A nanobody against ferrous iron transport protein A

The target was ferrous iron transport protein A from Peptoniphilus, a small protein associated with bacterial iron uptake.

Target sequence: MLSLIMAPLNINFKVFKVKSLRNSDVTESHLANLGFVKGAIIKVISENDGNLIVSIKDARVAIGKDIAKKILVEEM

Starting nanobody: EVQLLESGGGEVQPGGSLRLSCAASGFTVSNYKMSWYRQAPGKQREWVSVILLNGDTDYAESVKGRFTISRDNAKNTLYLQMSSLRAEDTAVYYCARIYVNPGRKARFSWGQGTLVTVKP

Predicted structure:
Amino acid sequence: MLSLIMAPLNINFKVFKVKSLRNSDVTESHLANLGFVKGAIIKVISENDGNLIVSIKDARVAIGKDIAKKILVEEM
Amino acid sequence: EVQLLESGGGEVQPGGSLRLSCAASGFTVSNYKMSWYRQAPGKQREWVSVILLNGDTDYAESVKGRFTISRDNAKNTLYLQMSSLRAEDTAVYYCARIYVNPGRKARFSWGQGTLVTVKP
């Protein structure tokens, strides 16, 4: 199990959990609406200027590094 | 053969500084996400810092502002500059590479670790 910020590019992982975001401007419900929930399949597409572009729920979503390190994933 | 060799650990007073080094062989450090982890006695190994392929860095909240990860591509070496050290930073520090094996599984290469002891 590892943080999404550590995940190799272009490899599918499964979201294990999203850690507390209390010191963030993004709520856990907003991430859940984007598909960041336990069991979701996620893949890091690219890393650019402090953001990760991820594929989740058939969509590409840009998330900051501070959010990415709070998303724990496991190998499929 | 891939090898990671940490050095630079030791005893230090609270508020002091240390620079850890991780000499890598068998691969090019700039081609991988490189990281530092640490493990205090009786605790699980925890993530400290990462340097991404593009050179961007990030840190665990507990060390942000006090630790700096960097790499020297010419020397194929990863560094962790630690300052304002506290007793809770006492741990064995490990250099790590994350890579993908032929089965498309994420794997870690670990060094043997270097001990940092911050006196109470």

The site combined a nonpolar patch (Ile5, Met6, Ala7, Pro8, Ile11 and Phe13) with Gly50, the acidic Glu47, Asp49 and Glu75, and the helical lysines Lys65 and Lys69. The nanobody met it with its three binding loops, CDR1 to CDR3, and part of its framework. Numbering is sequential along each chain and follows no antibody scheme.

All structures and binding effects described here were predicted by computer, and none was measured. Each variant was made by changing the working design, meaning the best nanobody so far.

1. Serine was put in place of Lys105, a CDR3 residue that lay against the target's Glu75. Predicted binding was reduced, and the change was dropped. The variant could not be placed reliably on the target, but it may have missed having a long, positive side chain beside that acid.

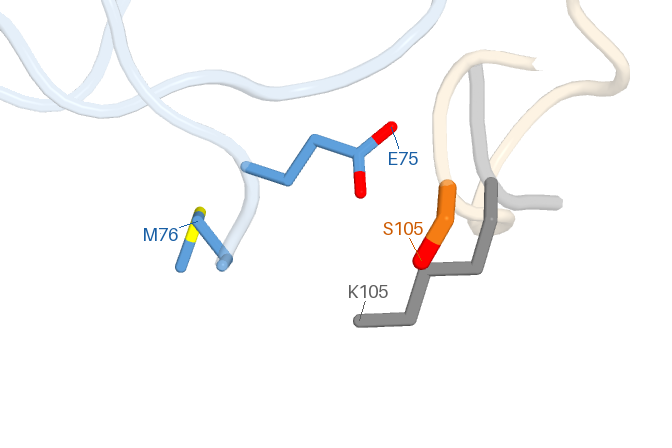
Serine in place of Lys105, overlaid on the earlier pose, with the old side chain gray, the new one orange and target Glu75 and Met76 blue. Each close-up shows one of several predicted models, with close polar atoms joined by dashes; some don't hold up in repeat predictions, and the text doesn't count them.

2. Tryptophan took the place of Lys33 in CDR1. The lysine had hydrogen-bonded to the target backbone at Ile5 and Ala7, touched Met6 and formed a salt bridge with Glu47. The variant scored below the working design. Its pose was uncertain, though a bulky neutral ring could hardly have reproduced the lysine's polar network.

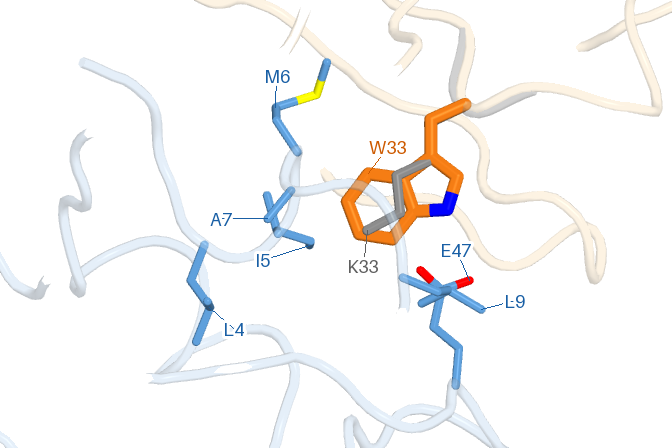
Tryptophan in place of Lys33, overlaid on the earlier pose near target Ile5, Met6, Ala7 and Glu47.

3. This variant had serine in place of Asn54 in CDR2, with threonine in place of Val100 and leucine in place of Lys105 in CDR3. Asn54 had grazed target Glu47, Asn48 and Asp49, Val100 had rested on Pro8 and Ile11, and Lys105 had met Glu75. Together the changes were expected to hurt. No dependable pose emerged, and the loss could not be assigned to any one of them.

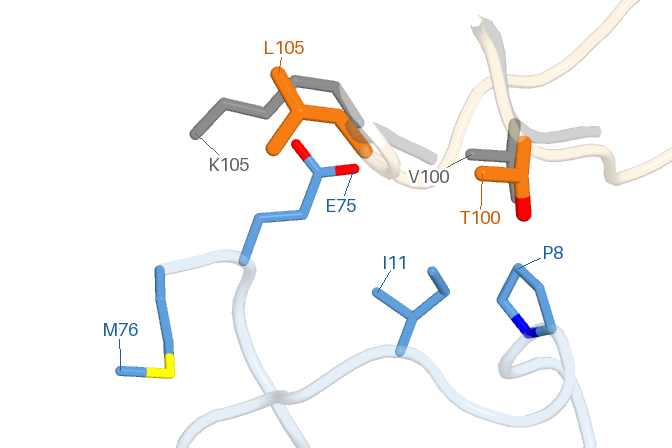
Threonine in place of Val100 and leucine in place of Lys105, with target Pro8, Ile11, Glu75 and Met76.

4. Methionine was tried in place of Ile98, which sat in CDR3 against the target's Met6 and Pro8. The modelled interaction got weaker, and the new contacts could not be established. Since both side chains are nonpolar, the compact, branched shape of isoleucine probably mattered.

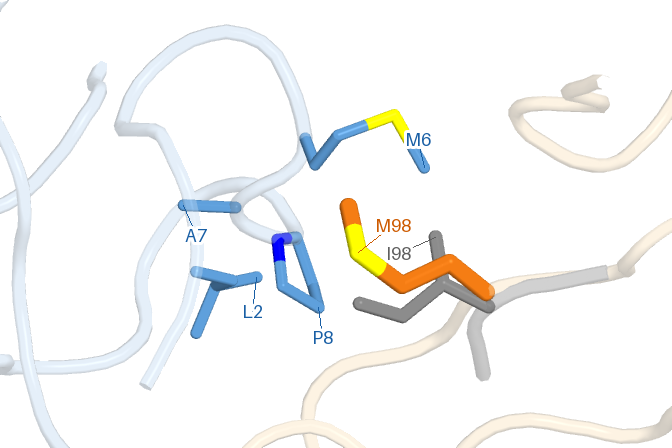
Methionine in place of Ile98, overlaid on the earlier pose near target Met6, Ala7 and Pro8.

5. Serine stood in place of Ala106, a CDR3 residue that had nestled against target Pro8 and Phe13 while its backbone hydrogen-bonded to Glu75. The variant scored below the working design and had no trustworthy pose. A hydroxyl is costly to bury without a partner, which may have made it a poor match for those rings.

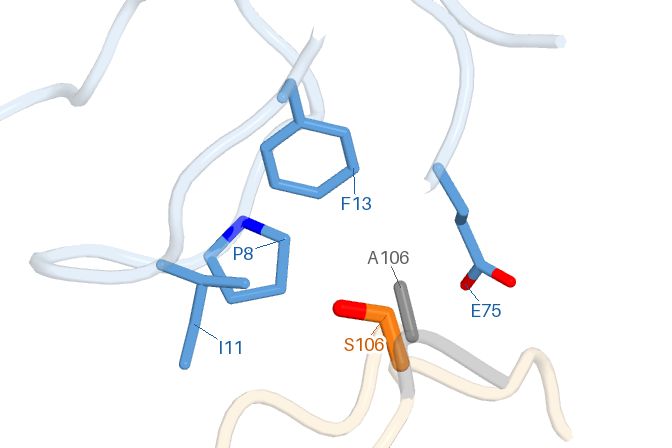
Serine in place of Ala106, overlaid on the earlier pose near target Pro8, Phe13 and Glu75.

6. Isoleucine went in place of Ser35, a CDR1 residue touching the target's Met6. Predicted binding was essentially unchanged, so serine stayed. The isoleucine also touched Met6, but the nanobody's Val50 ceased to, suggesting that one contact had been traded for another.

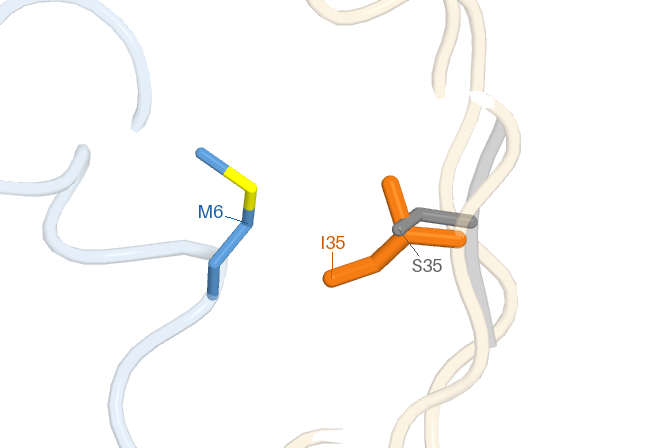
Isoleucine in place of Ser35, beside target Met6.

7. Lysines were put in place of Leu53 and Asp56 in CDR2, and tyrosine in place of Lys105. Leu53 had brushed target Leu9 and Glu47, Asp56 had hydrogen-bonded to the backbone of Gly50, and Lys105 had lain against Glu75. Predicted binding was reduced, with no clear docking arrangement. Added positive charge near the target's lysines was one possible cause, although the change at position 105 could also have contributed.

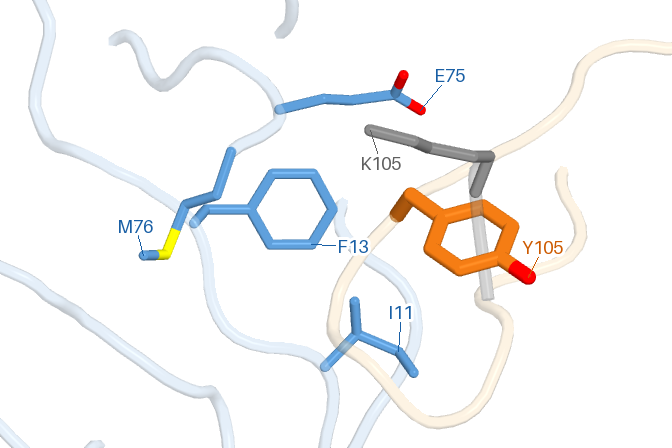
Tyrosine in place of Lys105, overlaid on the earlier pose near target Ile11, Phe13, Glu75 and Met76.

8. The next variant carried isoleucine in place of Lys33, phenylalanine in place of Ser35 and, in CDR3, lysine in place of Arg104. Lys33 had engaged target Ile5, Met6, Ala7 and Glu47, Ser35 had touched Met6, and Arg104 had hydrogen-bonded to the backbone of Asn10. The modelled interaction weakened. The pose was unresolved, but losing the polar bonds of Lys33 was a plausible cause, as in variant 2.

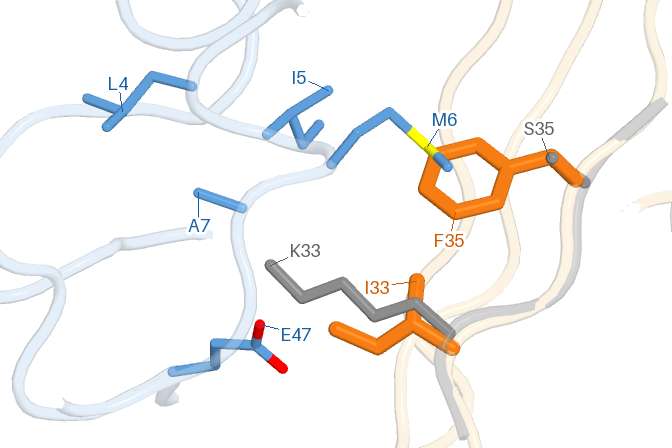
Isoleucine in place of Lys33 and phenylalanine in place of Ser35, overlaid on the earlier pose near target Ile5, Met6, Ala7 and Glu47.

9. Glycine was put in place of Asn54, which had only skimmed the target's Glu47, Asn48 and Asp49. Predicted binding was improved, and this variant became the working design. The glycine made no persistent contact with the target, so contacts did not explain the gain. Its backbone freedom may have eased the turn of CDR2.

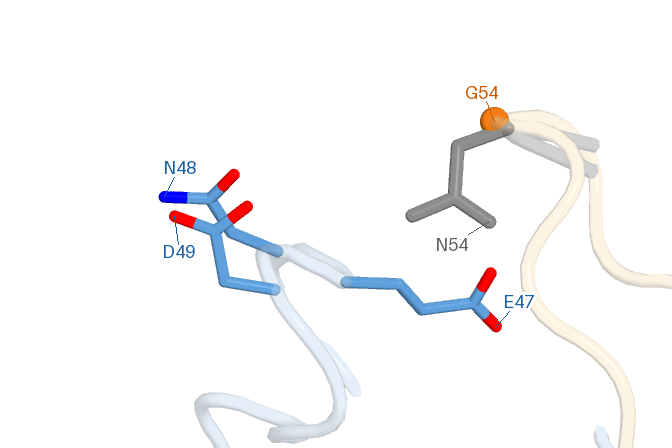
Glycine in place of Asn54, with target Glu47, Asn48 and Asp49.

10. Valine in place of Lys33 was combined with phenylalanine in place of Val100 and histidine in place of Arg107. Lys33 had linked the target's Ile5 to Ala7 stretch with Glu47, Val100 had covered Pro8 and Ile11, and Arg107 in CDR3 had formed a salt bridge with Glu75. The variant scored far below the working design and could not be positioned with confidence. Removing the partners of both acids probably cost something, and the larger ring may have added crowding.

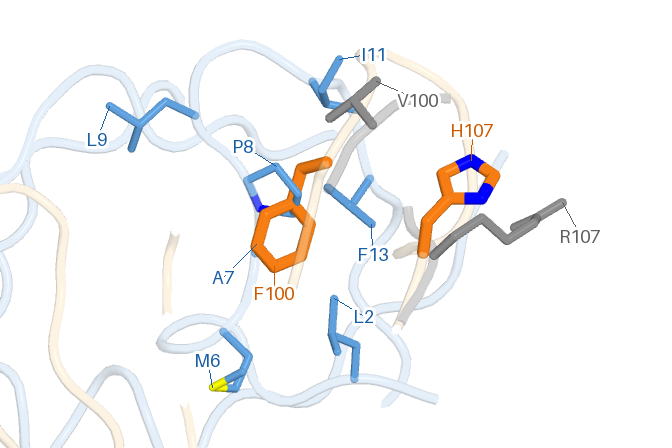
Phenylalanine in place of Val100 and histidine in place of Arg107, overlaid on the earlier pose near target Met6, Pro8, Ile11 and Phe13.

11. Arginine went in place of Thr57 in CDR2, with tyrosine in place of Arg104 and histidine in place of Phe108 in CDR3. In the working design, the backbone of Thr57 hydrogen-bonded to target Lys65, Arg104 just reached Ile11, and Phe108 leaned on Met6. The combination was expected to hurt greatly and yielded no reliable pose. Repulsion from Lys65 or poorer nonpolar cover for Met6 could have been responsible.

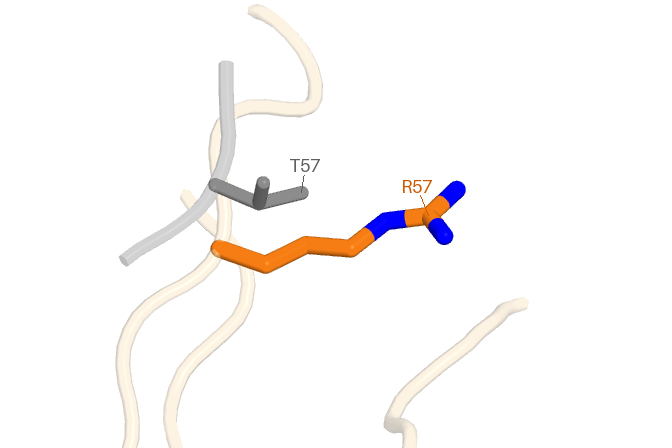
Arginine in place of Thr57, with no target residue near enough to be drawn.

12. Threonine was tried alone in place of Val100, the neighbour of target Pro8 and Ile11. The modelled interaction got much weaker, leaving the pose in doubt. Threonine resembles valine in shape but swaps a methyl for a hydroxyl, which may have suited this nonpolar patch poorly as the nanobody then sat.

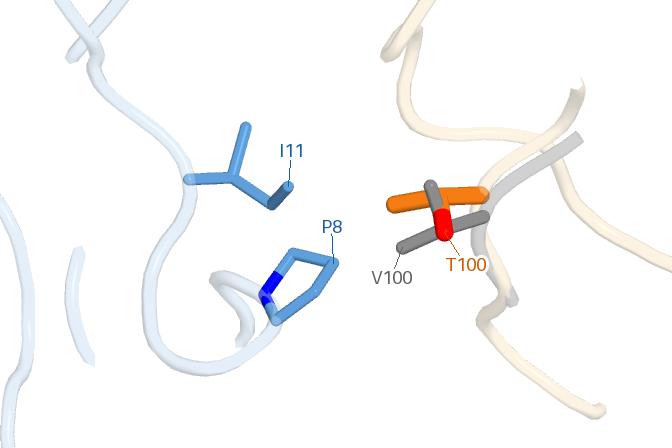
Threonine in place of Val100, with target Pro8 and Ile11.

13. CDR2 received valine in place of Asp58 and glutamine in place of Tyr59, and CDR3 leucine in place of Ile98. Asp58 had touched target Ile5 and Lys65 and formed a salt bridge with Lys69, while lying near the like-charged Asp66. The backbone of Tyr59 had bonded to Lys69, and Ile98 had met Met6 and Pro8. Predicted binding was about the same, and the changes were not kept. The packing and backbone bond survived, and relief of the repulsion from Asp66 may have offset the lost salt bridge.

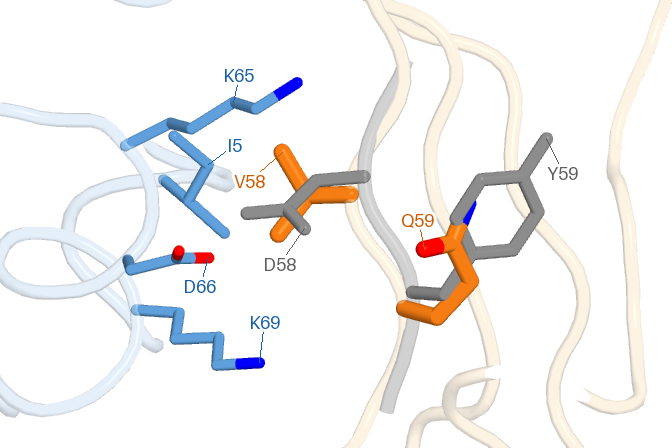
Valine in place of Asp58 and glutamine in place of Tyr59, with target Ile5, Lys65, Asp66 and Lys69.

14. Glutamate took the place of Asp56, which had hydrogen-bonded to the target backbone at Gly50. Predicted binding was sharply reduced, and no convincing pose was found. The charge was the same, so the longer side chain probably carried it to a less suitable spot.

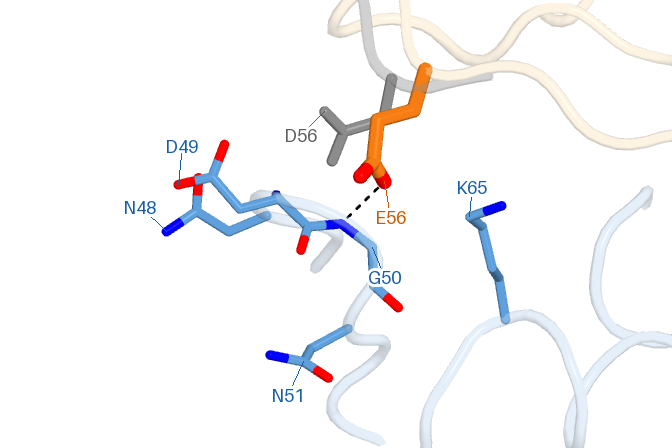
Glutamate in place of Asp56, with target Asp49, Gly50, Asn51 and Lys65.

15. This variant had glycine in place of Asn31 in CDR1, phenylalanine in place of Asp56 and threonine in place of Val100. Asn31 had made no lasting contact, Asp56 had bonded to target Gly50, and Val100 had rested on Pro8 and Ile11. The variant scored far above the working design and replaced it. Phe56 lay against target Ile5, Lys65 and Lys69, with its backbone hydrogen-bonded to Asp49, while Thr100 kept only Ile11. Elsewhere, the nanobody's Lys33 and Leu52 gained packing against Ile5, and Tyr37 against Met6. Its Ser35 left Met6, Val50 left Ile5, and Thr57 lost its bond to Lys65. A ring lying on isoleucine and the hydrocarbon stems of lysines was a plausible source of the gain, though no variant isolated it. The rearranged interface may also have accommodated the threonine that had scored so poorly alone.

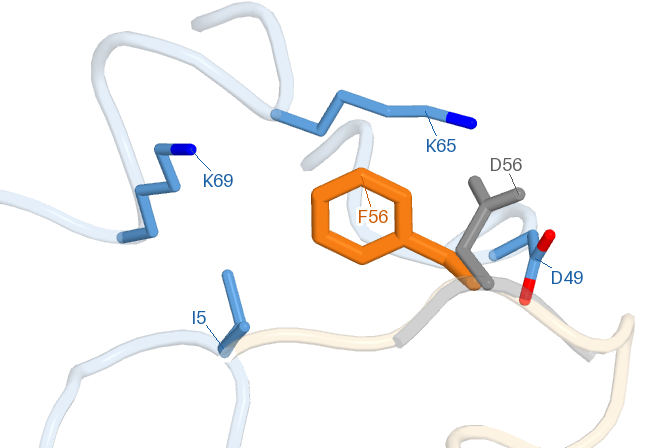
Phenylalanine in place of Asp56, with the earlier nanobody overlaid on the new pose near target Ile5, Asp49, Lys65 and Lys69.

16. Phenylalanine was put in place of Val50 in CDR2, and tyrosines in place of Gly54 and Lys105. Val50 had touched target Met6, the backbone of Gly54 had by now bonded to Asp49, and Lys105 had grazed Ile11 and Glu75. The modelled interaction got much weaker, and the changes were discarded. Phe50 reached Ile5 and Met6, Tyr54 kept the backbone bond and also leaned on Asp49, and Tyr105 remained marginal. However, the nanobody's Lys33 lost its packing against Ile5, and Tyr37 and Trp47 both lost Met6. The added bulk may have displaced these neighbours from the target.

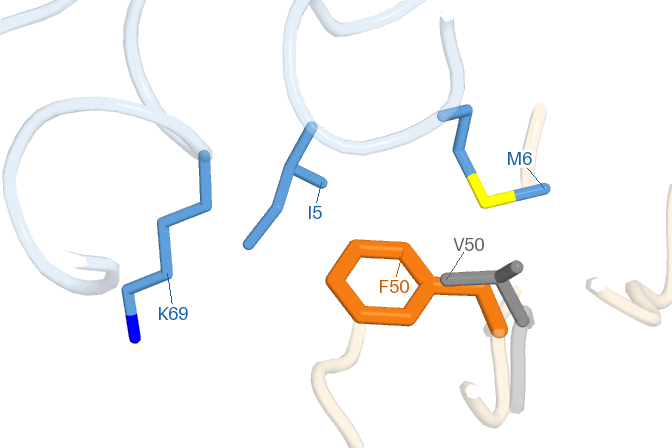
Phenylalanine in place of Val50, with target Ile5, Met6 and Lys69.

The best design was variant 15, with glycines in place of Asn31 and Asn54, phenylalanine in place of Asp56 and threonine in place of Val100. Its predicted binding was greatly improved over the start, although its interface was modelled with only moderate confidence.

Final nanobody: EVQLLESGGGEVQPGGSLRLSCAASGFTVSGYKMSWYRQAPGKQREWVSVILLGGFTDYAESVKGRFTISRDNAKNTLYLQMSSLRAEDTAVYYCARIYTNPGRKARFSWGQGTLVTVKP

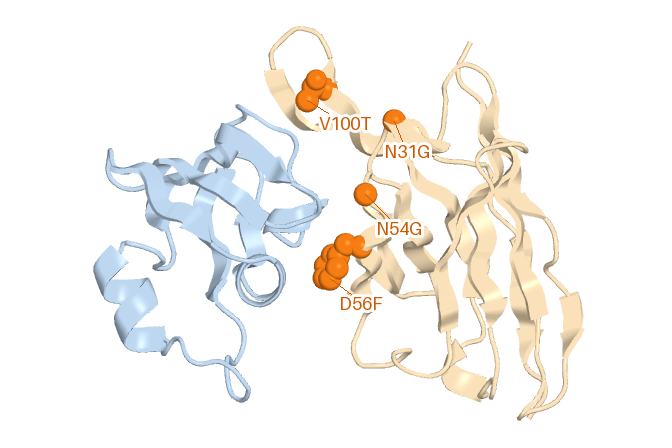
The final complex, with the target pale blue, the nanobody pale orange and the side chains that differ from the start as orange spheres.

Overall, the predictions favored close nonpolar cover for the target's Ile5, Met6 and Pro8. The nanobody's framework residues Tyr37 and Trp47 joined the branched Val50 and Ile98 around Met6, Leu52 met Ile5, and the small Ala106 lay on Pro8. Polar anchoring came from Lys33, which reached both the target backbone and Glu47, and from nanobody backbone bonds to Asp49 and Glu75. In CDR2, the predictions favored glycine at position 54 and, alongside its companion changes, an aromatic ring at 56 facing target Ile5, Lys65 and Lys69. The salt bridge from Asp58 appeared replaceable.

The predictions disfavored replacing Lys33, or putting glutamate at position 56, methionine at 98, or serine at 105 or 106. They also went against adding large rings together at 50, 54 and 105. Threonine at 100 was strongly disfavored alone yet belonged to the best design, so its suitability appeared to depend on the rest of the interface.